# Nanobody mutations against an AbiEii/AbiGii toxin family protein

The target is a nucleotidyl transferase AbiEii/AbiGii toxin family protein from an Acidobacteriota bacterium.

Target sequence: MLDAFFRKEKRFFLTGGAALAGFHLGHRETDDLDLFVTEVLEEGLAALGAVARDLGATSEEILTTPDFRRRLLRRDRESVIVDLVRERVSQMFPDKPVIAGIRVDPAEEIMANKLCTLLARAEVRDLVDLRALEGAGLGLPEALRAGAQKDRALTPAQLAWVLSGDPDRR

Starting nanobody, numbered sequentially along the chain: QVQLVEYGGGSVQAGGYLRLSCVASGSISVFDAVGWYRQAPGKERELVASITNDGRTNIADSVKGRFTISRDNAKNTVYLQMNSLKPEDTAVYYCAAFMGSAGRAMYWGQGTQVTVSS

Here is the predicted structure of the unmutated complex.
Amino acid sequence: MLDAFFRKEKRFFLTGGAALAGFHLGHRETDDLDLFVTEVLEEGLAALGAVARDLGATSEEILTTPDFRRRLLRRDRESVIVDLVRERVSQMFPDKPVIAGIRVDPAEEIMANKLCTLLARAEVRDLVDLRALEGAGLGLPEALRAGAQKDRALTPAQLAWVLSGDPDRR
Amino acid sequence: QVQLVEYGGGSVQAGGYLRLSCVASGSISVFDAVGWYRQAPGKERELVASITNDGRTNIADSVKGRFTISRDNAKNTVYLQMNSLKPEDTAVYYCAAFMGSAGRAMYWGQGTQVTVSS
Repeated sequence: MLDAFFRKEKRFFLTGGAALAGFHLGHRETDDLDLFVTEVLEEGLAALGAVARDLGATSEEILTTPDFRRRLLRRDRESVIVDLVRERVSQMFPDKPVIAGIRVDPAEEIMANKLCTLLARAEVRDLVDLRALEGAGLGLPEALRAGAQKDRALTPAQLAWVLSGDPDRR
Repeated sequence: QVQLVEYGGGSVQAGGYLRLSCVASGSISVFDAVGWYRQAPGKERELVASITNDGRTNIADSVKGRFTISRDNAKNTVYLQMNSLKPEDTAVYYCAAFMGSAGRAMYWGQGTQVTVSS
């Protein structure tokens, strides 16, 4: 699916858990895909629809807002959630590396994004990913500085109260 | 298409209370989380409280025990109940919505002023 999508669409990049698991760390499995673009979503939606048709998969719209599209692709007993996102913040790494024909977000960008997500909606999976990133040698201080460029509320003090609560109950 | 509008701001004396409302133009169940930020003049914006779609809440230490956050899906509204207000709570309060793996809030309200006089 990803190879077919990236043959049709050159502006999107893969990020989030699938990029970490598939291209950087190999530390866990995931069934969700995060496809980001800084420009226009509509060409990515068209490309995903064409890929689904070519694979004989159904594509169902789960959520729709101007900058976010969640689709469920289903074939036989297999399914995957695909999020198409228009990212409006400046990227730390605007020239995304291409690995096996796939534009992949660098681990440093993903780490900064995950630190930002902890503030409002911490998930156990994000903590797993952050620990794996640290184990791979990525530094938390640098990631915090990068994340603060995306969300100025991201500070060590703000993260400390989130992490001292009960973020891993689910 | 997506609009968040804050209500309930105003002036109150220290020790008082206010309830802020964030009303969405559509269903709030589409957001993974909704949060309240505040920004005092000359300061960085800070997250005050958040509530996820499945009802988990986070409250900043600076307001824990005084502020609570709740949601009413039928009214497409998220509330911030602010009790025991202090002058340092004076700020513009913003409603923000989060979706997917994007690190920051995807949608913002215009903000509502809260002023707490001593």

All structures and outcomes here come from computation, not from experimental measurement.

## Gly100Trp

Gly100, in the binder's CDR3, hydrogen-bonds through its backbone to target Arg121. With Gly100Trp, predicted target engagement falls far below that of the starting design, which serves as the reference. No reliable binding orientation emerges, suggesting that the loop needs glycine's small size or backbone flexibility here.

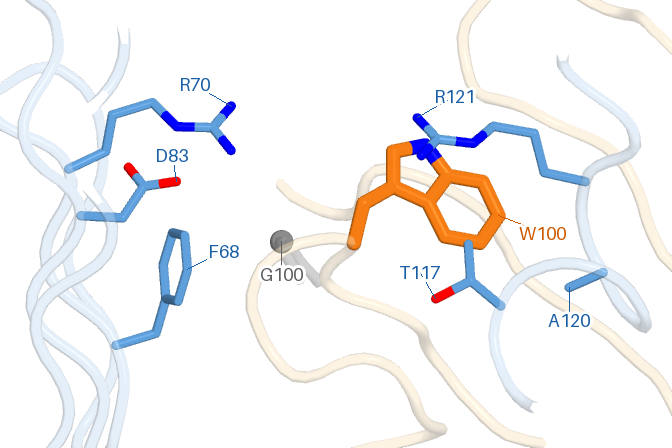
Gly100Trp near target Phe68, Arg70 and Arg121, with the old side chain in gray, the new one in orange and target residues in blue. Here and below, any dashes link polar atoms that lie close in one sampled model; the discussion ignores those that don't recur across predictions.

## Arg56Ser/Ile59Tyr/Met99Leu

In CDR2, Arg56 forms a salt bridge with target Glu123 and a hydrogen bond to the target's Ala122 backbone, while Ile59 grazes target Trp161. Met99 in CDR3 rests against target Thr65 and Phe68. This candidate is predicted to be a weaker binder than the reference.

Ser56 makes no lasting contact, Tyr59 forms a backbone hydrogen bond to target Trp161, and Leu99 lies against target Leu63 and Phe68. Elsewhere, binder Phe98 and Ala102 lose interactions with target Arg121, and binder Tyr37 loses its bond to target Asp151. The decline cannot be assigned to any one mutation.

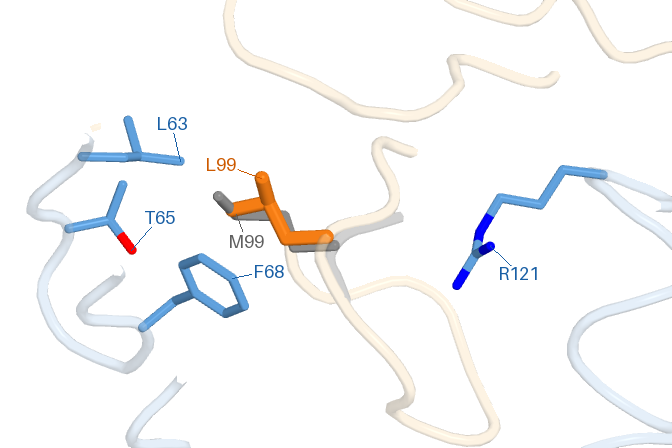
Met99Leu with target Leu63, Thr65, Phe68 and Arg121.

## Ser50Phe

Ser50 in CDR2 sits against target Ala120 and hydrogen-bonds to its backbone. Compared with the reference, the Ser50Phe candidate shows a large loss of predicted affinity. Its placement on the target is uncertain, perhaps because a rigid aromatic ring cannot fit so close to the target backbone.

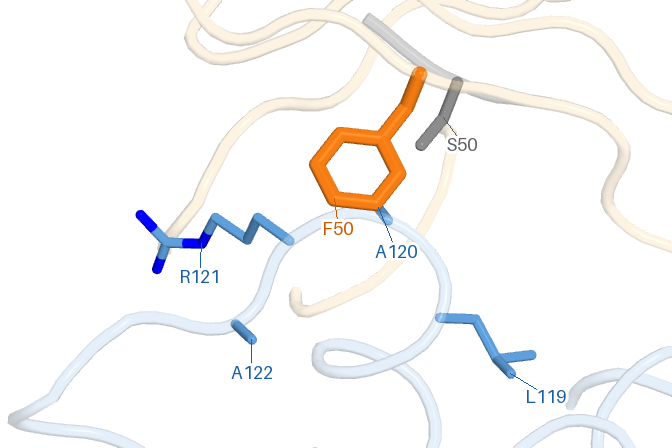
Ser50Phe beside target Leu119, Ala120, Arg121 and Ala122.

## Asn58Asp

Asn58 in CDR2 leans on target Trp161. Placed in the reference, Asn58Asp shifts modelled binding sharply for the worse, leaving no well-defined complex. Aspartate is nearly the same shape as asparagine, so the likely cause is the added negative charge or the loss of the amide's hydrogen-bond donor.

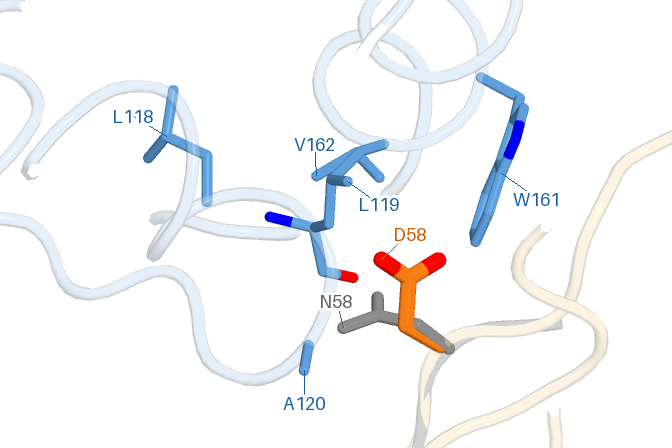
Asn58Asp overlaid on the reference pose, near target Leu119, Trp161 and Val162.

## Asp32Gln

The binder's Asp32, in CDR1, makes a salt bridge with target Arg121. Asp32Gln reduces predicted engagement relative to the reference. Glutamine still touches and hydrogen-bonds to the arginine, but the charge pairing is gone, as is the bond from binder Tyr37 to target Asp151. A neutral hydrogen bond appears to be an incomplete substitute for the salt bridge.

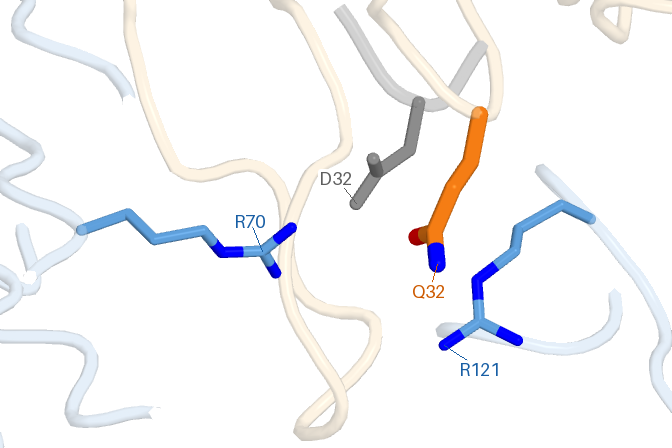
Binder mutation Asp32Gln with target Arg70 and Arg121.

## Arg56Tyr/Ile59Asn/Phe98Asn

Binder Arg56 engages target Ala122 and Glu123, binder Ile59 brushes target Trp161, and Phe98 in CDR3 covers target Ala120 and Arg121. This variant is predicted to be a stronger binder, and it becomes the reference with all three mutations carried forward.

The new residues make only marginal contacts: Tyr56 with target Arg170, Asn59 with target Gln158, and Asn98 with target Ala120 and Arg121. Binder Asp32 gains packing against that same Arg121, while binder Tyr37 and Ala102 lose hydrogen bonds. These contacts do not readily explain the gain, and no single mutation can be credited.

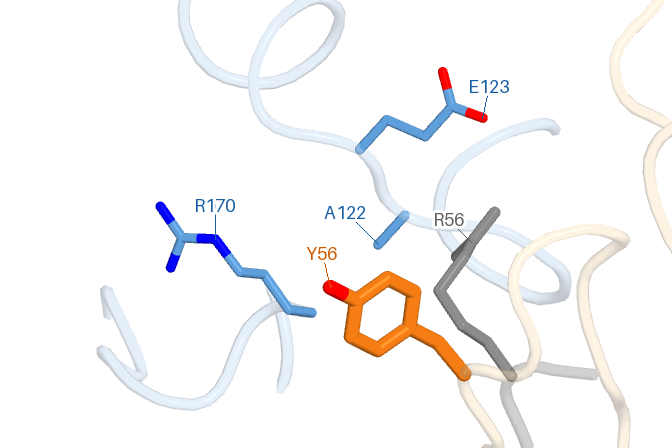
Arg56Tyr with target Ala122, Glu123 and Arg170.

## Ser50Leu

Ser50Leu removes the CDR2 hydroxyl that bonds to the backbone of target Ala120. Against the reference, the candidate shows a gain in predicted affinity, and Leu50 is carried into the new reference.

Leucine settles against target Arg121 and the binder shifts position. Binder Asp54 gains a salt bridge to target Arg169, while framework residues Val2 and Leu47 pick up interactions with target Thr65 and Gln158, respectively. In exchange, binder Phe31, Asp32 and Thr52 give up their respective interactions with target Leu63, Arg70 and Arg121. Leucine probably supplies nonpolar packing in a shape that the site can accommodate, unlike phenylalanine's larger, flat ring.

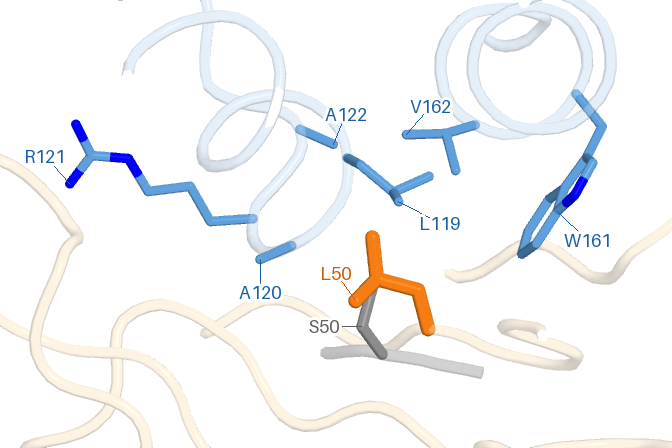
Ser50Leu among target Ala120, Arg121, Trp161 and Val162.

## Asn58Ser

Binder Asn58 now rests on target Trp161 and hydrogen-bonds both to its backbone and to target Ser164. Introducing Asn58Ser leaves predicted binding about where it was, and the reference keeps asparagine. Serine preserves the backbone bond and touches target Trp161 and Val162, although the bridge from binder Asp54 to target Arg169 is lost. Taken with the aspartate result, this suggests that a small, neutral hydrogen-bond donor suits the position.

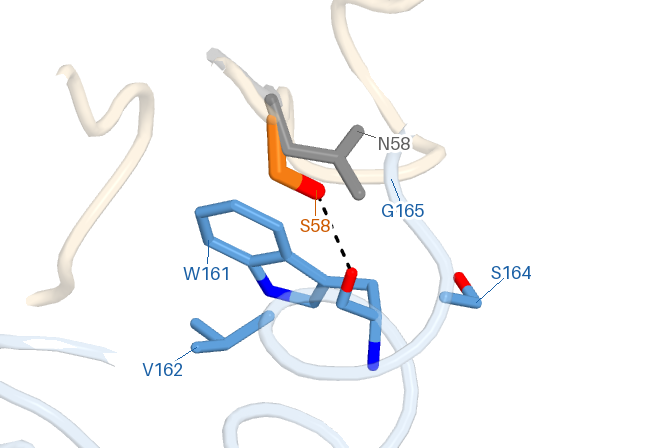
Asn58Ser with target Trp161, Val162, Ser164 and Gly165.

## Asp32Glu/Gly103Ser/Tyr107Trp

Binder Asp32 pairs with target Arg121. In CDR3, the Gly103 backbone bonds to target Thr117, and Tyr107 both touches and hydrogen-bonds to target Thr65. Together, the mutations greatly reduce computed engagement, and the binder cannot be placed reliably. Each enlarges a contacting residue, so crowding is plausible, but their effects are not separated here.

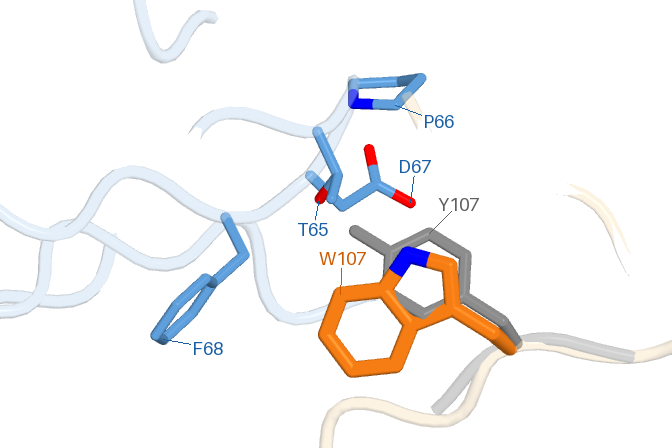
Tyr107Trp overlaid on the reference pose, beside target Thr65, Pro66, Asp67 and Phe68.

## Asn98Leu

In the reference, binder Asn98 lies against target Ala120 and Arg121. The Asn98Leu variant is expected to be a far weaker binder and yields no dependable model of the complex. Since the two side chains are similar in size, the amide's polarity or flat shape may be what matters.

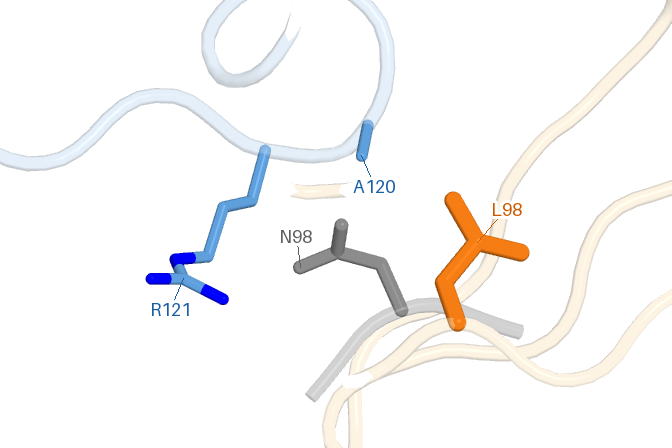
Asn98Leu with target Ala120 and Arg121.

## Asn59Tyr

Asn59 in CDR2 makes only glancing contact with target Trp161. The binder carrying Asn59Tyr loses predicted affinity compared with the reference. Tyrosine also just skims the tryptophan, and the bridge from binder Asp54 to target Arg169 disappears. Asn58Ser loses that bridge without a clear penalty, so the contacts leave this result largely unexplained.

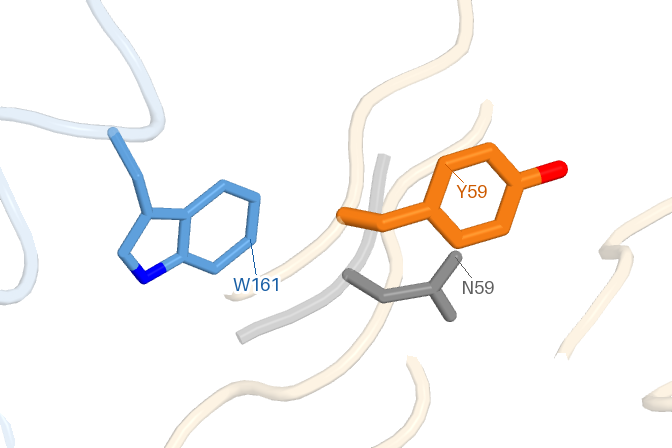
Asn59Tyr beside target Trp161.

## Asp54Trp/Asn98Tyr/Arg104Asn

Asp54 in CDR2 forms salt bridges with target Arg169 and Arg170, and binder Asn98 contacts target Ala120 and Arg121. Arg104 in CDR3 pairs with target Glu87 and lies along target Phe36 and Asn113. In the reference, these mutations shift predicted binding very unfavorably, and no convincing arrangement is found. Removing charge pairs from both loops could be responsible, as could the added bulk at position 98.

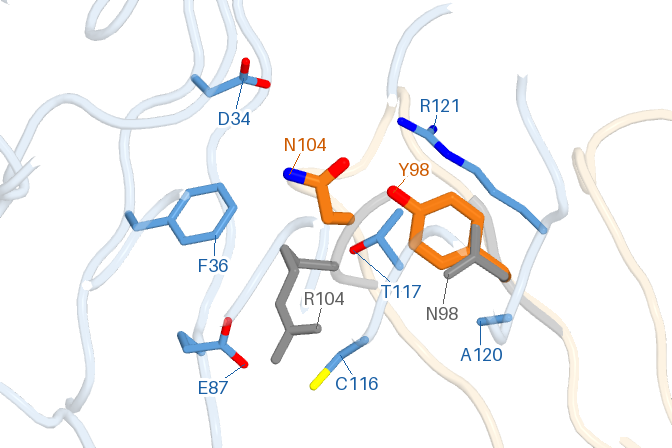
Arg104Asn and Asn98Tyr overlaid on the reference pose, with target Phe36, Glu87, Ala120 and Arg121.

## Gly103Ala

Binder Gly103 makes a backbone hydrogen bond to target Thr117, and Gly103Ala adds a methyl group. Predicted engagement is much lower than for the reference. Alanine only grazes target Asn113 and Thr117, and nearby binder Ser101 loses its interactions with the target's Asp32 and Asp83. Even a small side chain seems to disturb the seating of CDR3, which may also contribute to the result for the candidate containing Gly103Ser.

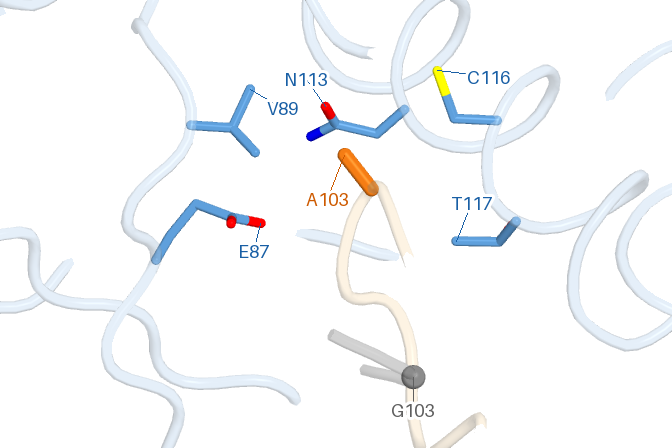
Gly103Ala, with the reference binder overlaid on the new pose, near target Glu87, Asn113 and Thr117.

## Tyr107Phe

Binder Tyr107 rests against target Thr65 and hydrogen-bonds to it. The Tyr107Phe variant is predicted to bind about as well as the reference, which stays unchanged. Phenylalanine keeps the packing without the hydrogen bond, implying that the hydroxyl contributes little.

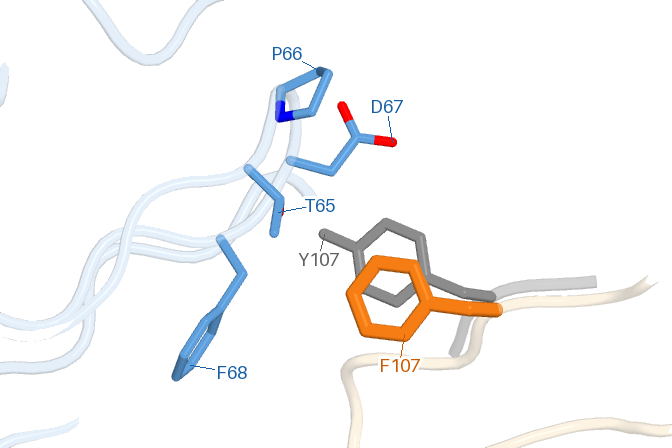
Tyr107Phe with target Thr65, Pro66, Asp67 and Phe68.

## Asn58Trp/Ala102Tyr/Arg104Val

Binder Asn58 bonds to target Trp161 and Ser164. In CDR3, Ala102 fits against target Asp34 and Phe36, with a backbone bond to the former, and Arg104 bridges to target Glu87. This candidate shows a steep loss of computed affinity relative to the reference, and its binding geometry is unresolved. Large rings at closely fitted positions and removal of the arginine's charge are all possible causes.

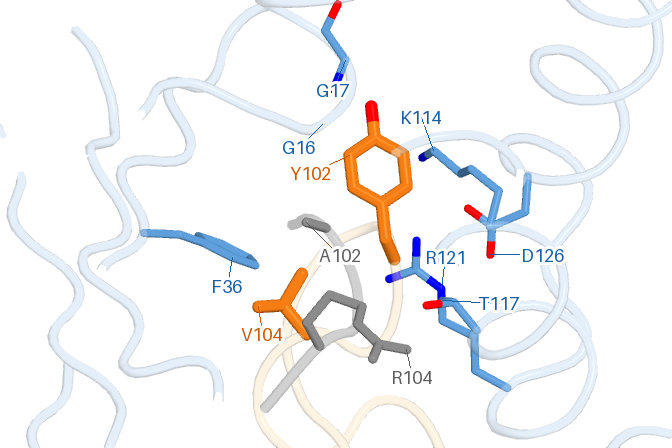
Ala102Tyr and Arg104Val overlaid on the reference pose, near target Gly16, Phe36, Thr117 and Arg121.

## Asn98Trp

Asn98Trp replaces the CDR3 amide next to target Ala120 and Arg121 with an indole. In the reference, it moves predicted binding strongly in the unfavorable direction, with no trustworthy bound structure. Together with Asn98Leu, this points to a preference for a compact polar residue here.

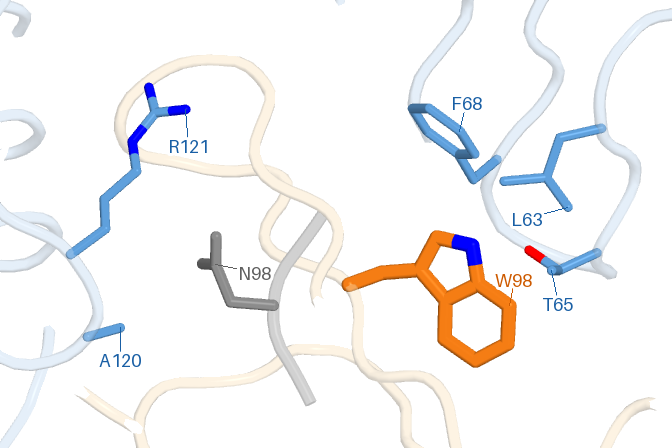
Asn98Trp with target Leu63, Phe68, Ala120 and Arg121.

## Ser50Leu/Arg56Tyr/Ile59Asn/Phe98Asn

The best design overall carries these four mutations and is predicted to bind far better than the starting nanobody, with a confidently modelled interface.

Final sequence: QVQLVEYGGGSVQAGGYLRLSCVASGSISVFDAVGWYRQAPGKERELVALITNDGYTNNADSVKGRFTISRDNAKNTVYLQMNSLKPEDTAVYYCAANMGSAGRAMYWGQGTQVTVSS

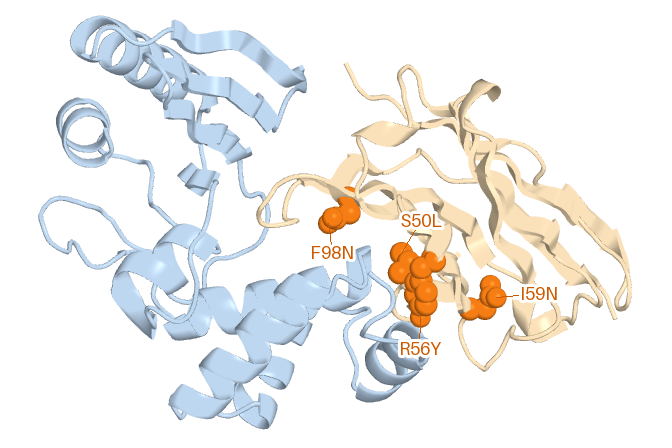
The final complex, with the target in pale blue, the binder in pale orange and side chains that differ from the start as orange spheres.

## What the predictions favor

The predictions favor a binder that surrounds target Arg121 with a negative charge at binder position 32, leucine at 50 and a compact polar residue such as asparagine at 98. CDR3 fares best with glycine at 100 and 103, in a stretch whose backbone bonds to target Asp34, Asp83, Thr117 and Arg121. Near target Trp161, binder position 58 suits a small neutral donor, either asparagine or serine. At binder position 107, tyrosine and phenylalanine serve about equally against target Thr65.

In the final model, binder Tyr56 lies against target Ala122, Gly165 and Arg169, binder Asp54 pairs with target Arg169 and Arg170, and binder Arg104 pairs with target Glu87. These residues look worth keeping, although no candidate tests them individually.

On the binder, the predictions argue against replacing glycine at 100 or 103, neutralizing position 32, or introducing phenylalanine at 50, aspartate at 58, tyrosine at 59, or leucine or tryptophan at 98.